# Side-chain swaps in a minibinder against a Spiribacter nuclease

The target is a putative pre-16S rRNA nuclease from Spiribacter. The site consists of two strands and the loop between them, together with a neighboring strand, the end of a helix and the C-terminal tail.

Target sequence: MSATGTYLGFDAGEKRLGVAVGETVTGHARALAVITCRQGTPDWSRLQGLIDDWSPEGLIVGIPRHADGRDSHSTRLAERFAGELARRSGGSVHRIDEHLSSHAARDAVRGRGQRPEVIDAEAARIILETWLSEHFP

Starting minibinder, 63 residues: MSERNRRAYRRIMALSPSQLESLIRFFFKLQPDTERAHLAELNAGRVEEAKEGVFESMMDFFQ

Here is the predicted structure of the unmutated complex.
Amino acid sequence: MSATGTYLGFDAGEKRLGVAVGETVTGHARALAVITCRQGTPDWSRLQGLIDDWSPEGLIVGIPRHADGRDSHSTRLAERFAGELARRSGGSVHRIDEHLSSHAARDAVRGRGQRPEVIDAEAARIILETWLSEHFP
Amino acid sequence: MSERNRRAYRRIMALSPSQLESLIRFFFKLQPDTERAHLAELNAGRVEEAKEGVFESMMDFFQ
Repeated sequence: MSATGTYLGFDAGEKRLGVAVGETVTGHARALAVITCRQGTPDWSRLQGLIDDWSPEGLIVGIPRHADGRDSHSTRLAERFAGELARRSGGSVHRIDEHLSSHAARDAVRGRGQRPEVIDAEAARIILETWLSEHFP
Repeated sequence: MSERNRRAYRRIMALSPSQLESLIRFFFKLQPDTERAHLAELNAGRVEEAKEGVFESMMDFFQ
């Protein structure tokens, strides 16, 4: 059973980490930040600062998977991030299948001509809102 | 008002005073003026007003 409170959500990528913040009583999330990554490694100092600021009850990582179940580079990158996040933060890290979340993220930003960092942060918001909806209906 | 917002409203209005205080202190710690205002309303015994204010502040944040 997941604790009520504030949560951070993540969309991990090679060049950028999308970050969202959300809350269990309202079930809402919002895009919070995009953190630069170098070869999939985020600026941990900046990320730790966000974690310290928000003191989240949990950390939600979207895990992209192919429909056929094959692991991809994106899958392995997201799993690596989730593992490192758990080790560095000491917090509760939860994974959510991003297949459905990826579809919703594309729908939310489709056709708007948004920069990649806006798309990444919005993807994180949708990942987190999806998780909140599933665990705090 | 959306279904998500309506549900959020009901959940906030159903909180006990101690649960509301915990939500205020936890969620608004990075908005100290807002935190102080909502705690003051709650401590004055205006519990329903505090709940309404907390709902409005949280919706503004997530807007």

All structures and binding effects described here are computed, and none has been measured. Each candidate is compared with the baseline, meaning the best design up to that point.

## The strand face and the surface around target Trp54

F27M, in binder helix 2, is predicted to weaken binding. In the baseline, Phe27 rests against target Glu23. Methionine is still hydrophobic, but a flexible chain may cover that surface less well than a flat ring. The candidate cannot be placed reliably on the target, so this reading rests on the old contact.

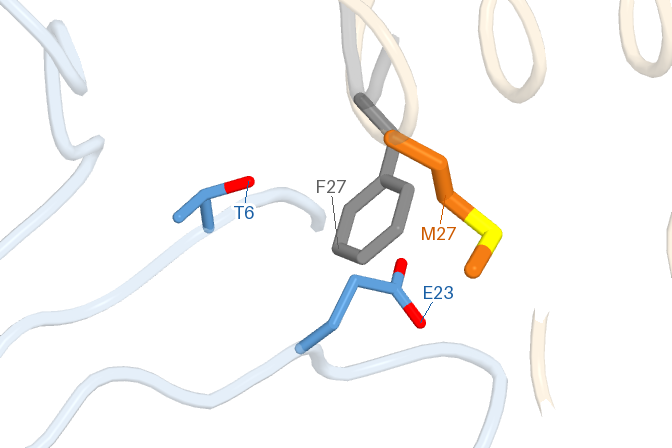
F27M overlaid on the baseline pose near target Thr6 and Glu23, with the old side chain gray, the new one orange and target residues blue. In every panel, a dashed line is a polar contact in that particular model; only those that persist from model to model count as bonds in the text.

F61V, in binder helix 4, is expected to reduce affinity sharply. Phe61 lies against target Val21, Arg30 and Trp54, and its backbone hydrogen-bonds to that arginine. No dependable bound structure emerges with valine. It is probably too short to span these residues, and its branching next to the backbone suits a helix poorly.

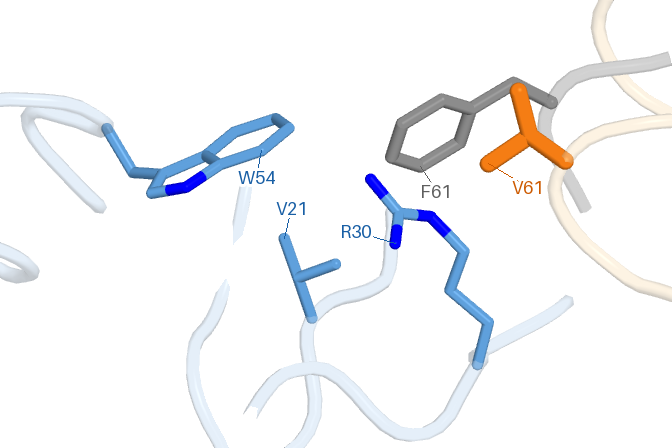
F61V beside target Val21, Arg30 and Trp54.

F61W is computed to be unfavorable. Tryptophan keeps an aromatic face to offer target Val21, Arg30 and Trp54, but the candidate's placement is uncertain. Aromatic character alone seems insufficient, perhaps because the larger indole does not fit the space that phenylalanine occupies.

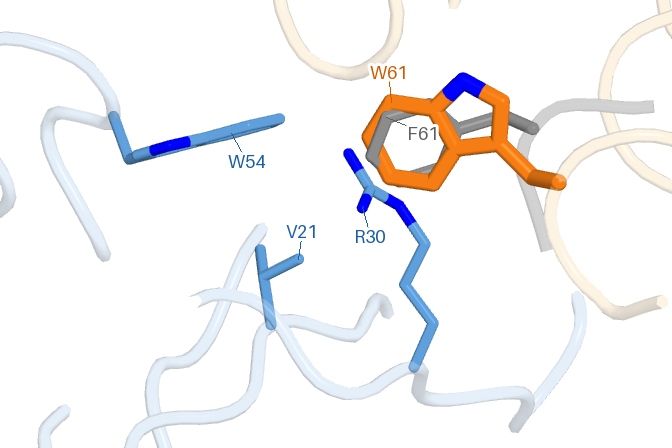
F61W with target Val21, Arg30 and Trp54.

L30Y, in the loop after binder helix 2, is predicted to weaken binding. Leu30 nestles against Asp53 and Trp54 at the end of a target helix. Tyrosine's contacts are unresolved, but its longer, rigid side chain and polar tip may be hard to accommodate where a compact aliphatic group sits.

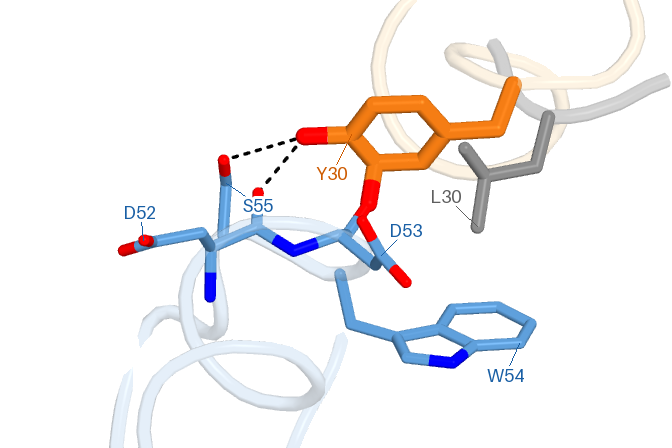
L30Y next to target Asp52, Asp53, Trp54 and Ser55.

F61E is expected to reduce affinity. Glutamate could in principle pair with target Arg30, but there is no trustworthy model to show this, and the swap removes the ring that covers target Val21 and Trp54. The penalty is smaller than valine's, which suggests that reach or helix compatibility matters here alongside hydrophobicity.

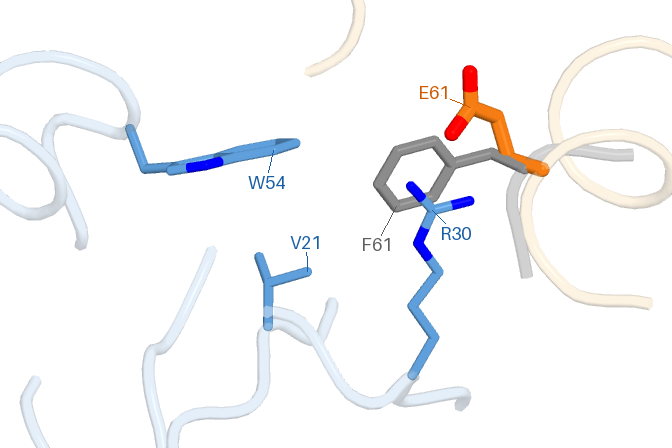
F61E superimposed on the baseline pose, with target Val21, Arg30 and Trp54.

## Around the target's Thr24 to His28 turn

F62E, in binder helix 4, is computed to be strongly unfavorable. Phe62 lies across the strands flanking the turn, touching target Gly22, Glu23, His28 and Ala29. The candidate has no well-defined binding mode. A likely cost is that a carboxylate replaces the broad nonpolar face and brings negative charge close to target Glu23.

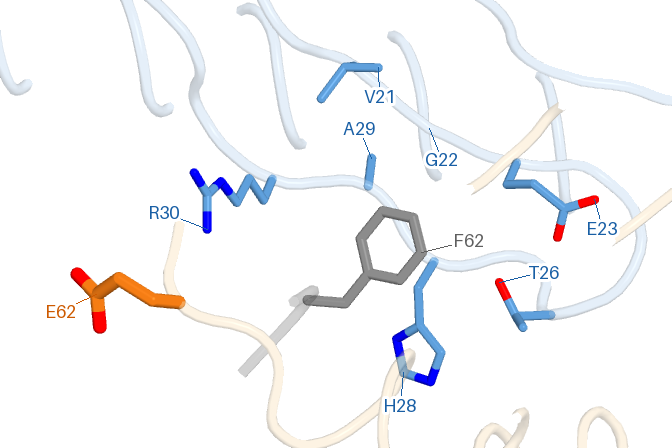
F62E overlaid on the baseline pose, with target residues including Gly22, Glu23, His28 and Ala29.

F62V is predicted to weaken binding greatly. Valine is uncharged, so repulsion cannot be the whole explanation at this position. Its contacts cannot be assigned, but target Gly22 and Ala29 offer little side-chain bulk, and a short binder residue probably fails to reach the surface that the ring covers.

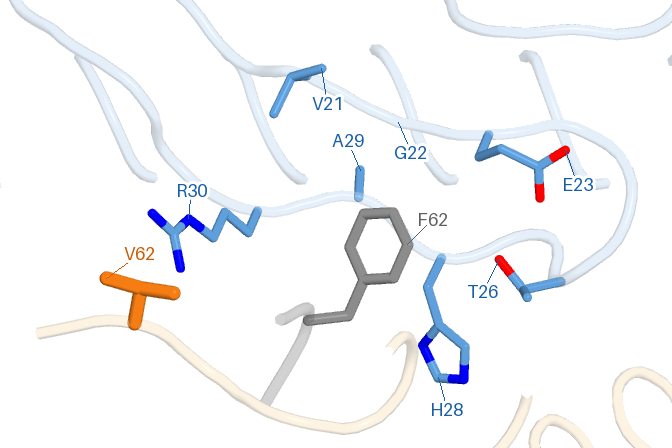
F62V placed on the baseline pose near target Gly22, Glu23, His28 and Ala29.

R11W, in binder helix 1, is expected to reduce affinity substantially. Arg11 leans on target Val25 and hydrogen-bonds to the backbone of target Val25, Phe136 and Pro137, bridging the turn and the tail. The modelling does not settle on a complex for tryptophan, whose lone ring NH is unlikely to replace the fan of donors on arginine.

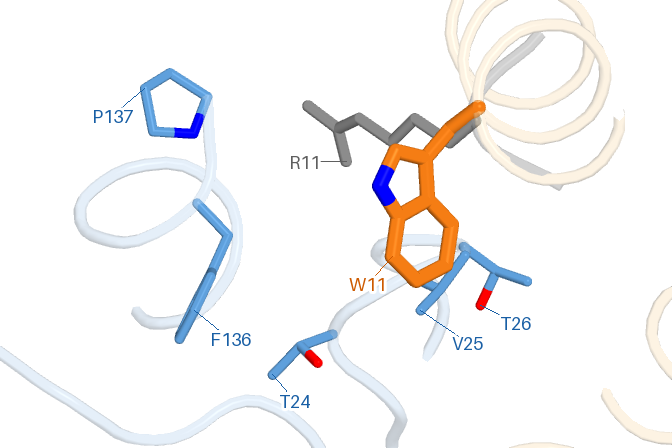
R11W superimposed on the baseline pose, with target Thr24, Val25, Thr26, Phe136 and Pro137.

F62M is computed to be highly unfavorable. Methionine is long, nonpolar and comfortable in a helix, yet no credible arrangement replaces the ring's contacts with target Gly22, Glu23, His28 and Ala29. Taken with glutamate and valine, this points to a need for the flat, rigid shape of phenylalanine.

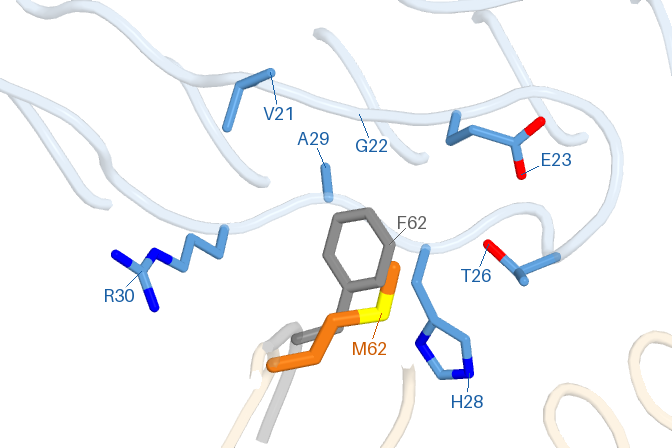
F62M overlaid on the baseline pose beside target Gly22, Glu23, His28 and Ala29.

M59Q, in binder helix 4, is predicted to weaken binding markedly. Met59 sits against target Thr26 and His28. Glutamine is similar in length, but its amide is costly to remove from water without hydrogen-bond partners. The candidate's geometry is uncertain, so a need for nonpolar contact here is an inference.

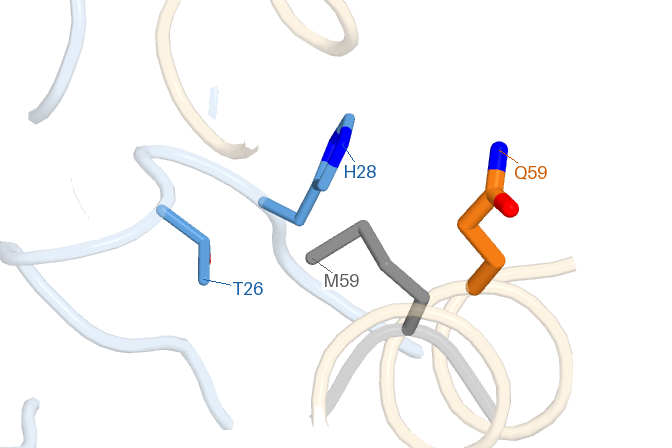
M59Q beside target Thr26 and His28.

R4H, near the start of binder helix 1, is expected to leave affinity about unchanged. Arg4 hydrogen-bonds to the backbone of target Gly27 and touches target His28. Histidine bonds to the backbone of target Thr26 and Gly27 and lies against Gly27 and His28, while binder Phe62 gains contact with target Arg30. The added contacts bring no clear benefit, and the swap is not kept.

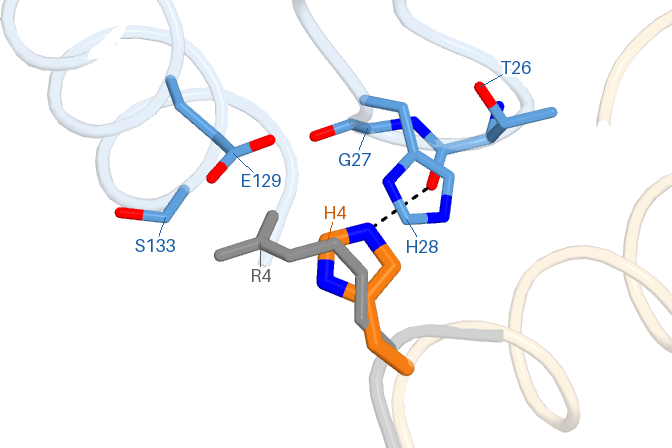
R4H with target Thr26, Gly27, His28, Glu129 and Ser133.

R11F is computed to be very unfavorable. Phenylalanine might still cover target Val25, although no reliable structure shows it, but its side chain cannot donate hydrogen bonds to the turn or the tail. The results for both aromatic replacements suggest that arginine's bonds to the target backbone matter more than bulk.

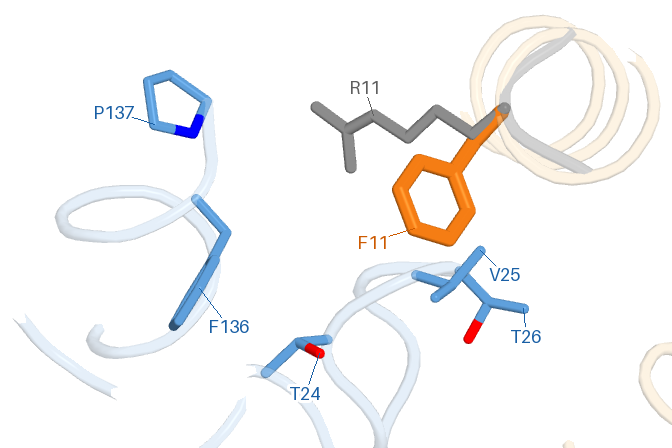
R11F placed on the baseline pose near target Val25, Phe136 and Pro137.

## The rim of the interface and the binder's middle helices

L23F, in binder helix 2, is predicted to weaken binding. Binder Leu23 only grazes target Glu23, and where the phenylalanine candidate would sit is unclear. So faint a contact does not explain the loss, though the ring may crowd neighboring binder side chains.

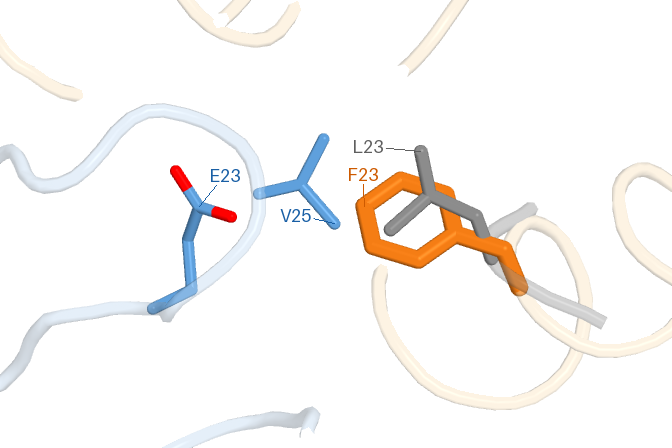
L23F near target Glu23 and Val25.

R4L is expected to enhance affinity. Leucine gives up arginine's hydrogen bond to the backbone of target Gly27 and fits against target Gly27 and His28. Elsewhere, binder Lys29 gains a hydrogen bond to the backbone of target Asp53, and binder Phe62 reaches target Arg30.

The Phe62 contact also appears with histidine, so it is unlikely to explain the gain alone. More plausibly, hydrogen bonds at this edge are worth little in competition with water, and a compact nonpolar side chain serves better. R4L enters the baseline.

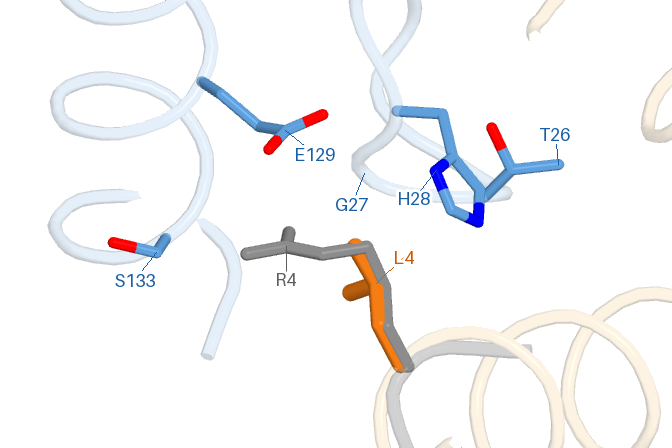
R4L with target Thr26, Gly27, His28, Glu129 and Ser133.

E35R, in binder helix 3, is predicted to strengthen binding greatly over the R4L baseline. Neither glutamate nor arginine makes a lasting contact with the target here. Binder Lys29, however, gains a hydrogen bond to the backbone of target Asp52 and loses a contact with target Trp54.

These shifts do not readily account for so large an effect. The charge reversal may improve long-range attraction to the acidic patch at target Asp52 and Asp53, or it may reposition the binder loop carrying Lys29. E35R is carried forward with R4L.

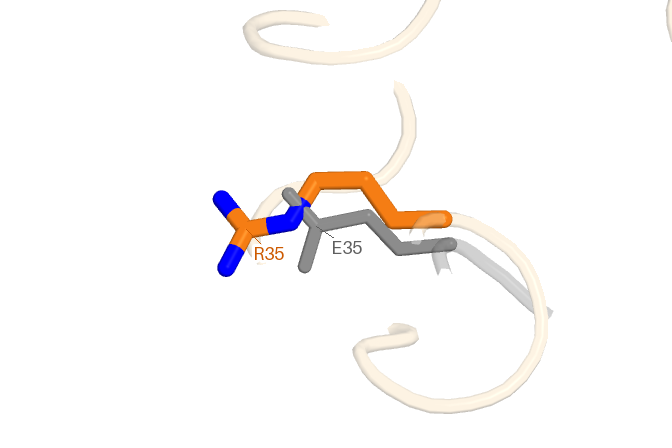
E35R, with no target residue close enough to be drawn.

F27R is expected to reduce affinity severely relative to R4L+E35R. Binder Phe27 adjoins target Glu23 in the starting structure, so a salt bridge is conceivable, but the candidate yields no convincing complex. Since methionine is also computed to be unfavorable, the position seems to need a ring, and a charge in this nonpolar spot probably adds to the cost. Phe27 stays.

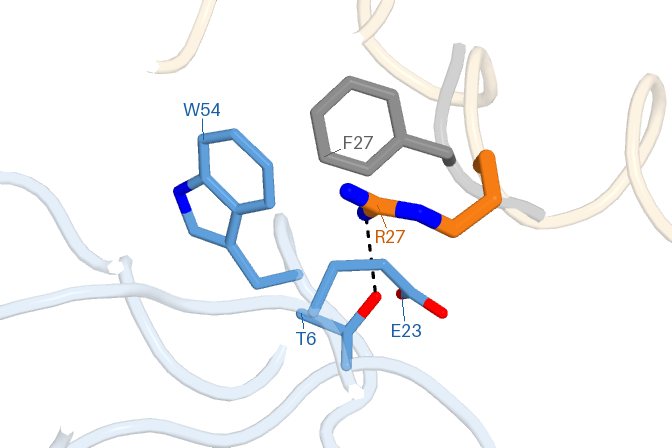
F27R beside target Thr6, Glu23 and Trp54.

E41L, in binder helix 3, is computed to be favorable against R4L+E35R. Position 41 does not consistently touch the target before or after the swap. New contacts appear elsewhere, between binder Arg7 and target Pro137 and between binder Phe27 and target Trp54. The effect is presumably indirect: leucine may steady the binder's helices, and removing a negative charge may ease the approach to an acidic site. The swap is kept.

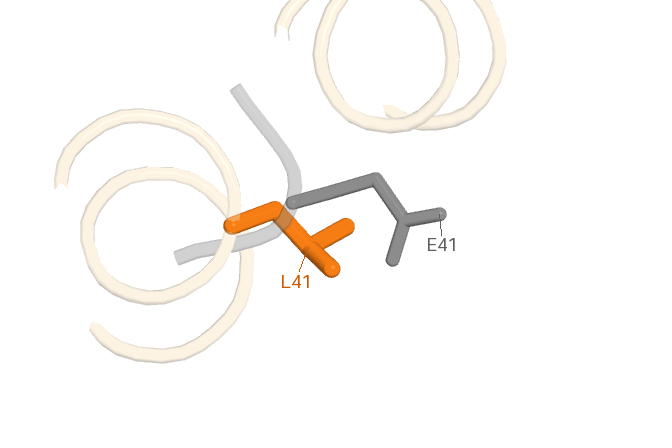
E41L, with no target residue near enough to appear.

## What the target asks of a binder

The best design overall is R4L+E35R+E41L. It is predicted to bind far more strongly than the starting design, and its interface is modelled with confidence.

Final sequence: MSELNRRAYRRIMALSPSQLESLIRFFFKLQPDTRRAHLALLNAGRVEEAKEGVFESMMDFFQ

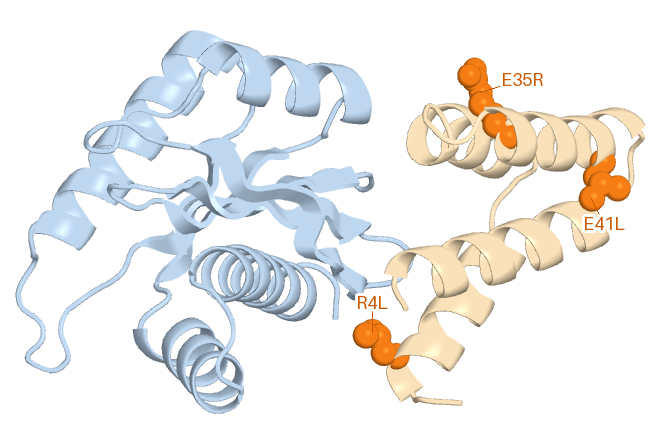
The whole final complex, with the target pale blue, the binder pale orange and the side chains of R4L+E35R+E41L as orange spheres.

The predictions favor a closely fitted nonpolar center on binder helix 4. Phenylalanine is preferred at position 61, against target Val21, Arg30 and Trp54, and at position 62, across the strands flanking the turn. Binder Met59 covers target Thr26 and His28 alongside Met58, which is untested. Near target Trp54, the preference is for a ring at binder position 27 and leucine at position 30.

The favored polar contacts go mostly to the target backbone. In the final model, binder Arg11 bonds to target Thr24, Phe136 and Pro137 while resting on Val25. Binder Lys29, also untested, bonds to the backbone of target Asp52 and Asp53 and to Ser55. At the edge, the predictions favor leucine at binder position 4, and they reward a less acidic helix 3 even at positions that stay clear of the target.

They disfavor replacing the interface phenylalanines with smaller, flexible or charged side chains, enlarging binder positions 23, 30 or 61, making position 59 polar, and trading Arg11 for an aromatic residue. For this design, the computed gains come from preserving the center and adjusting the rim and the charge beyond it.